Designing a minibinder for a bacterial YkgJ family protein

How can a small helical protein grip a surface where acidic and basic side chains lie among exposed tyrosines, leucines and serines? This site on a bacterial YkgJ family cysteine cluster protein poses that problem: greasy groups favor burial, while polar ones need partners to replace the water they lose.

Target: MLDDSQCAPYKRIIIKLEDVRAEAKKNEKENFKFRTFLKCHANEDELDKQFLRLHKEFFADYDCSKCRNCCKMYKGSVPAEDIDRDAQYLEITPEQFIDTYLEKEEYGMNYQTKHMPCDFLQEDGNCKLGDCKPDSCKKYPYTDQPERLSSLLSILDTIEICPVAFEIFERLKKEYRFKARR

Starting binder: MKEETEELVRQFKKAVDEFRKKYHFTPEQEDQLDDIYLELSSRPHPEHGRAIRIMERILKEAR

Backbone model:
Amino acid sequence: MLDDSQCAPYKRIIIKLEDVRAEAKKNEKENFKFRTFLKCHANEDELDKQFLRLHKEFFADYDCSKCRNCCKMYKGSVPAEDIDRDAQYLEITPEQFIDTYLEKEEYGMNYQTKHMPCDFLQEDGNCKLGDCKPDSCKKYPYTDQPERLSSLLSILDTIEICPVAFEIFERLKKEYRFKARR
Amino acid sequence: MKEETEELVRQFKKAVDEFRKKYHFTPEQEDQLDDIYLELSSRPHPEHGRAIRIMERILKEAR
Repeated sequence: MLDDSQCAPYKRIIIKLEDVRAEAKKNEKENFKFRTFLKCHANEDELDKQFLRLHKEFFADYDCSKCRNCCKMYKGSVPAEDIDRDAQYLEITPEQFIDTYLEKEEYGMNYQTKHMPCDFLQEDGNCKLGDCKPDSCKKYPYTDQPERLSSLLSILDTIEICPVAFEIFERLKKEYRFKARR
Repeated sequence: MKEETEELVRQFKKAVDEFRKKYHFTPEQEDQLDDIYLELSSRPHPEHGRAIRIMERILKEAR
């Protein structure tokens, strides 16, 4: 439970981290309709600029180390090419790294952490892998990446987890003046 | 990466093909599978989370 003296409300991120999944589920039909709307009407380059601007605006004062829903609600995905670097960073052998932390992903070519929450999430909100953490974790929730129009299913996944992605998507609906039946 | 994308698409098609041996999909489920295929074909693996989760749900619900 967060202390009131340490949890002043963020200016733009109103949703509480524990409410994100439930609120996104309430909005699920609307969100898929908005995805269809964007596919039919949005300009690809302008949508990328909108996402990037909102990403910078909404992340500007948000402290992800106090949330980490993304580390809590997924098994981490570790590319095979990262294993030697990660093992070296932790000062163990690649075999020990795999045996201790990883299993094969069900789909894809990567490994995943054995547990959820991610085995690399520490109590202070930092990742045990530090700067060696996977590129996918560094880029999550992908709201600043190019080609957003062809990645809207990925975005819809992130808004169920990340408070910042949730608020960005809600603001995007307002910027398009999108109105779906409630 | 292209190789990761091709492998994931292969795994998607394999799972769907195995399901079709015993079951069929509703028209709504077919529309969702089409969306998944498009997303998987156009994006690198790190951004495929929702598409994979939707596929898994469809396969479980159609049984």

Every structure and binding effect described here comes from calculation, not experiment. Each design alters the best design so far, initially the starting binder. Residues belong to the binder unless marked as the target's.

What do E39L and S42D do? E39, in helix 2, lies against target S151 and L153 and hydrogen-bonds to the L153 backbone, while S42 has no lasting partner.

Result: The pair is predicted to diminish binding, and no reliable pose emerges. Leucine's inability to make that hydrogen bond may contribute.

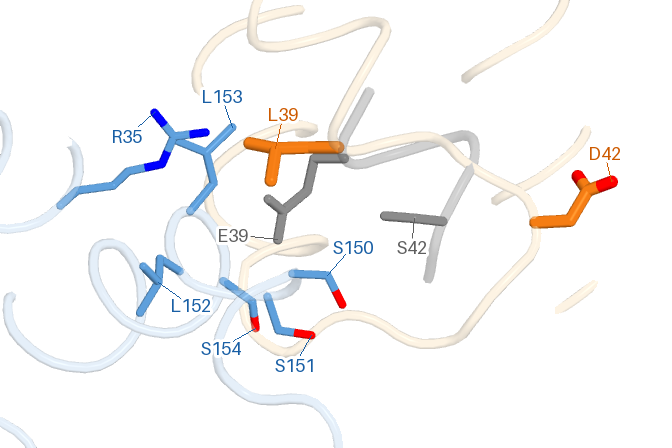
E39L and S42D near target S150, S151 and L153, with old side chains gray, new ones orange and target residues blue. Each close-up shows one of several predicted models, with close polar atoms joined by dashes; only those that persist from model to model count as bonds in the text.

What about D35P, E39Q and R50Q? D35, also in helix 2, forms a salt bridge with target R35, E39 meets target S151 and L153, and R50 in helix 3 rests on target D157.

Result: These changes are predicted to destabilize the complex, leaving its geometry uncertain. All remove charges, and proline may also distort the helix.

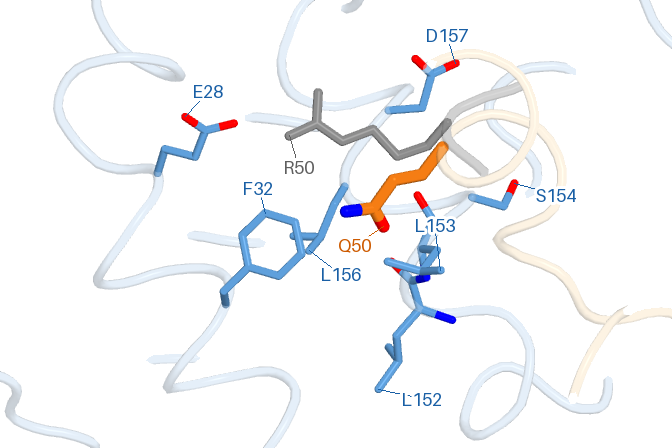
R50Q near target L153, S154 and D157.

How do A15K and E47A fare? A15, in helix 1, grazes target Y107. E47, in helix 3, touches target Y142, pairs with target R148 and hydrogen-bonds to target S151 and S154.

Result: Predicted binding diminishes, with no dependable placement. Alanine gives up glutamate's polar reach, though the lysine could also be responsible.

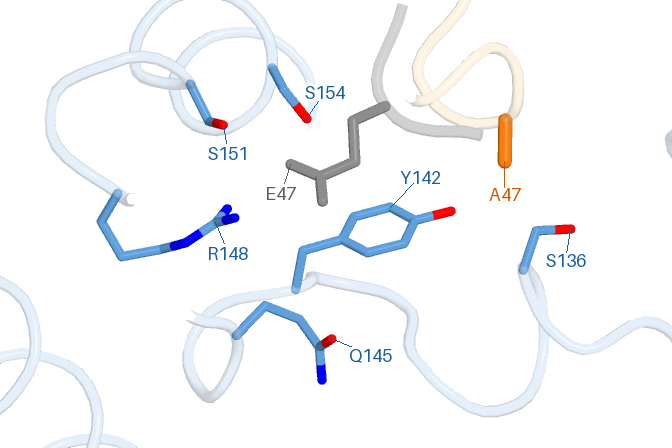
E47A near target Y142, R148, S151 and S154.

What follows from Q11E and R53E? Q11, in helix 1, leans on target Y107 and hydrogen-bonds to the target G108 backbone. R53, in helix 3, brushes target Y74 and D157.

Result: The complex is predicted to be destabilized, and its pose is unresolved. E11 may be poorly suited to lying against a ring, and E53 may repel target D157.

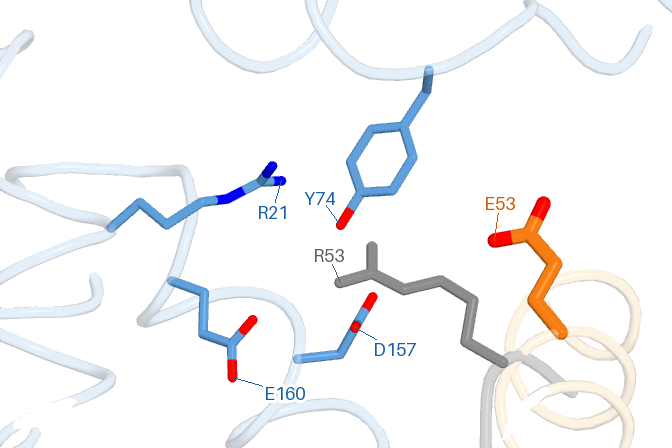
R53E near target Y74, D157 and E160.

What happens with E4R, D35Y and M55L? E4, in helix 1, skims target M109 and N110, D35 pairs with target R35, and M55 in helix 3 covers target Y107.

Result: The trio is predicted to diminish binding and yields no trustworthy model. Losing the D35 salt bridge is one possible cause.

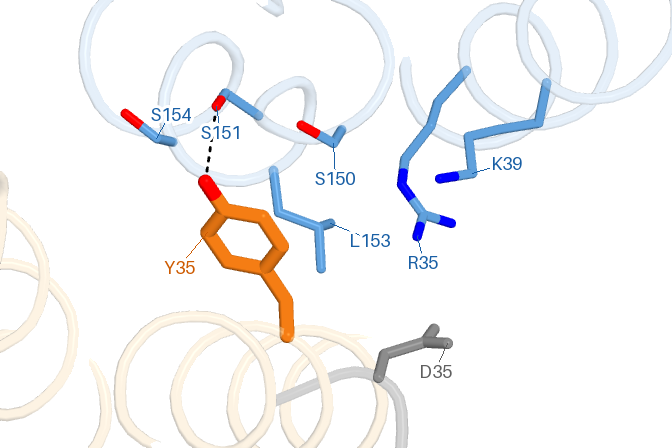
D35Y near target R35, K39 and L153.

How does helix 3 take E47K, I52L and R53E? E47 pairs with target R148, I52 sits on target Y107, and R53 lightly meets target Y74 and D157.

Result: Together they are predicted to destabilize the complex, with no clear docking position. Both charge reversals could put like charges face to face.

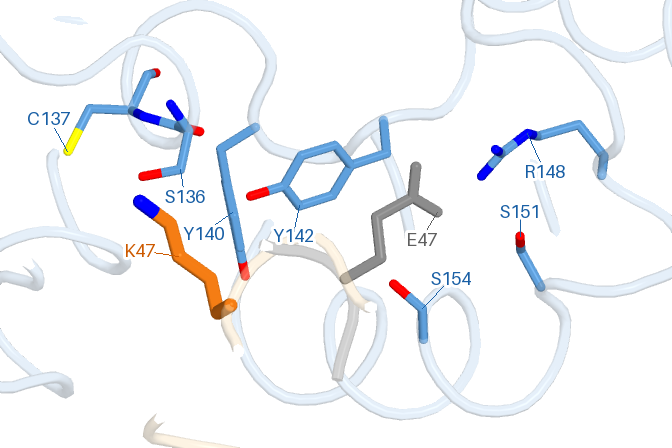
E47K near target Y142, R148 and S151.

And R50K, R53M and E56K on the same helix? R50 contacts target D157, R53 grazes it, and E56 lies on target Y107 near the like charge of target E106.

Result: Binding is predicted to diminish, and the pose is doubtful. The original contacts offer no clear explanation, since K56 might have relieved a repulsion.

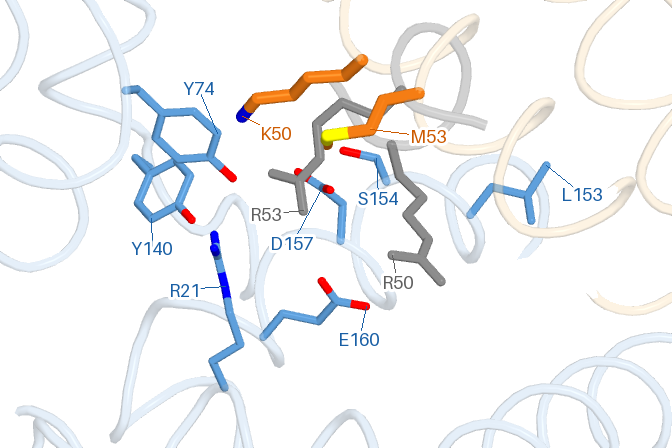
R50K and R53M near target Y74, Y140 and D157.

What if Q11E accompanies E47S? Q11 touches target Y107 and G108, while E47 reaches target Y142, R148, S151 and S154.

Result: This too is predicted to destabilize the complex, without a credible pose. Serine may be too short to replace glutamate, but neither change is tested alone.

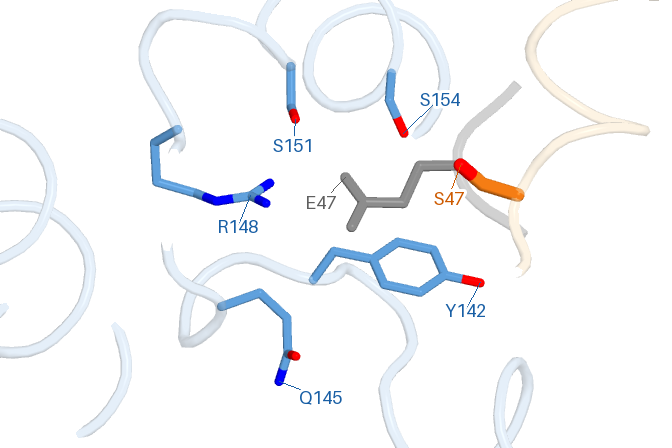
E47S near target Y142, R148 and S151.

What does G49H do alone? G49, in helix 3, makes no consistent contact with the target.

Result: It is predicted to boost binding greatly, and this becomes the best design so far. H49 only brushes target S77 and N110, but the binder shifts. A15 settles on target Y107, Q11 moves its packing from there to target G108, D31 pairs with target R35, and E39 leaves target L153. The gain probably reflects this reseating, perhaps helped by replacing flexible glycine within a helix.

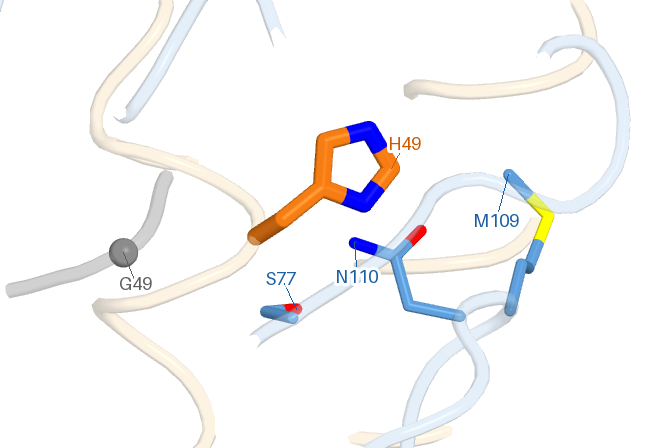
G49H near target S77, M109 and N110.

With H49 in place, what do L8P and D35N bring? L8, in helix 1, rests on target G108 and M109, and D35 now pairs with target R35 and K39.

Result: Predicted binding diminishes sharply, and the binder cannot be placed with confidence. Proline may disrupt helix 1, while neutral asparagine cannot form salt bridges.

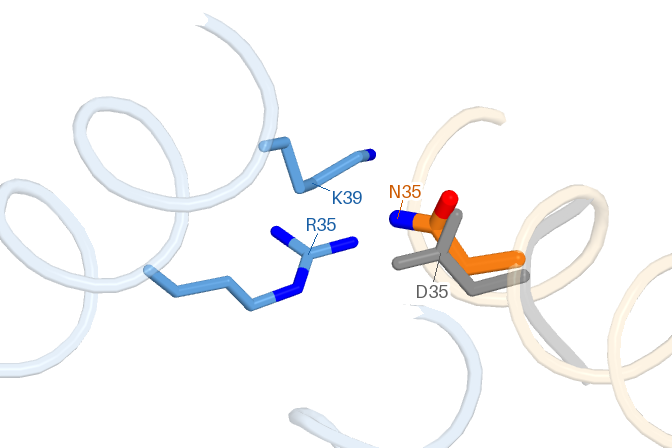
D35N near target R35 and K39.

What about E4R with P46D? E4 touches target M109 and lies near the like charge of target E81. P46, early in helix 3, sits against target S136, K139, Y142 and Q145.

Result: The pair is predicted to stabilize the complex, and both changes are kept. R4 still touches target M109, without the repulsion. D46 forms a salt bridge with target K139 and hydrogen-bonds to target Y142, while H45 trades target E147 for a hydrogen bond to target E81. Better charge matching is a likely reason, though the credit cannot be divided.

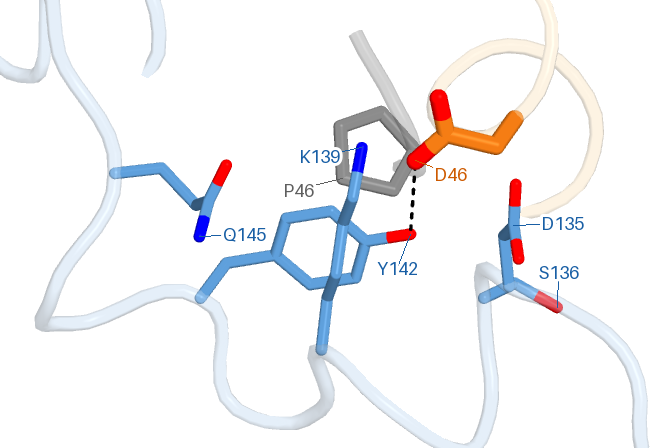
P46D near target S136, K139 and Y142.

How do Q32Y, E39H and R50W fare? Q32, in helix 2, lies on target F32 and L153. E39 now hydrogen-bonds to target S154, and R50 touches target Y140 and pairs with target D157.

Result: A large drop in binding is predicted, with no settled pose. The bulky rings may crowd the interface while displacing polar contacts.

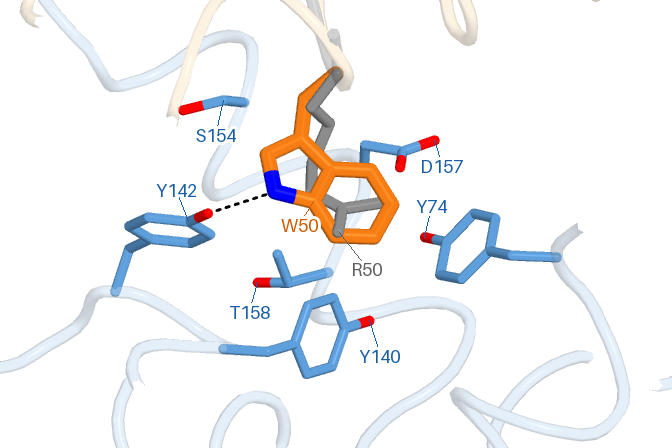
R50W near target Y140, Y142 and D157.

What comes of Q11I, S42V and H45E? Q11 now only grazes target G108, S42 has no regular partner, and H45 at the start of helix 3 hydrogen-bonds to target E81.

Result: They are predicted to boost binding, and all are carried forward. I11 packs against target Y107, V42 brushes target S150, and E39 regains target S151. Hydrophobic cover for the tyrosine may outweigh the costs: E45 sits near the like charge of target E81, and salt bridges from E47 to target R148 and R53 to target E105 disappear. No change is isolated.

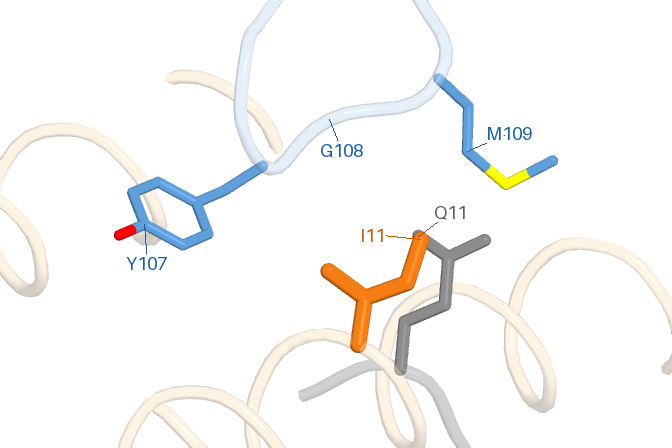
Q11I near target Y107, G108 and M109.

What does D46I do by itself? D46 pairs with target K139 and hydrogen-bonds to target Y142.

Result: It is predicted to destabilize the complex severely, leaving no convincing pose. Isoleucine lacks the carboxylate, but so did the earlier proline, so its branched bulk may also fit this helix start poorly.

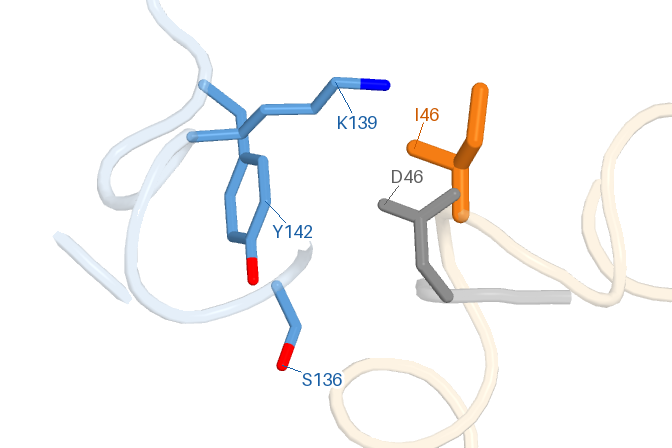
D46I near target S136, K139 and Y142.

And E7F, R50E and I54N? E7, in helix 1, touches target M109. In helix 3, R50 now rests on target Y142, and I54 on target L153 and D157.

Result: Binding is predicted to diminish steeply, and the arrangement is uncertain. E50 could repel target D157, and N54 gives up hydrophobic packing, though F7 may contribute too.

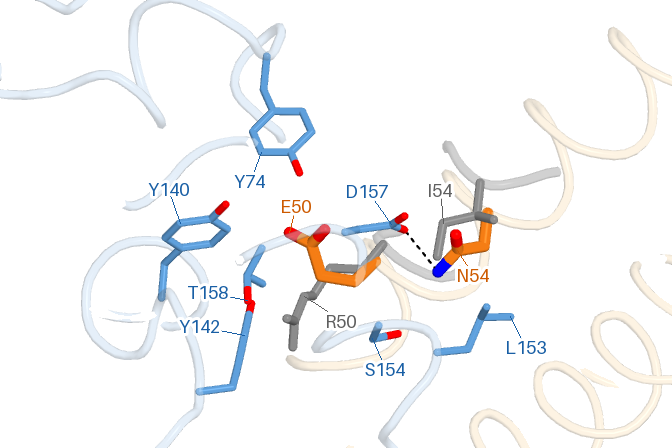
R50E and I54N near target Y142, L153 and D157.

The best design overall carries E4R, Q11I, S42V, H45E, P46D and G49H. It is predicted to bind far better than the start, with a confidently modelled interface.

Final binder: MKERTEELVRIFKKAVDEFRKKYHFTPEQEDQLDDIYLELSVRPEDEHHRAIRIMERILKEAR

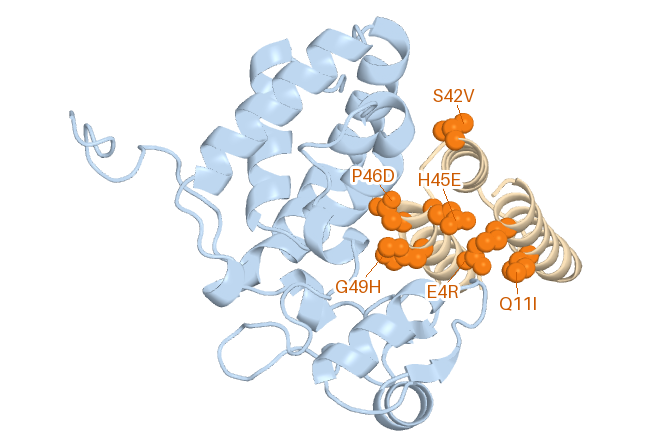
The final complex, with the target pale blue, the binder pale orange and side chains that differ from the start as orange spheres.

What does this target want? The predictions favor hydrophobic cover for target Y107 from I11, A15, I52 and M55, for target M109 from L8, and for target L153 from I36 and I54. They favor acids at binder positions 31 and 35 facing target R35, and at 46 facing target K139, with arginines at 43 and 57 facing target E147 and D157. E39 hydrogen-bonds to target S154, while E47 and R50 lie on target Y142.

The best-isolated preferences are histidine over glycine at 49 and aspartate over isoleucine at 46. More tentatively, because these changes come in groups, the predictions argue against prolines in mid-helix, glutamate at 11 or 53, and replacing D35, E39, E47 or R50.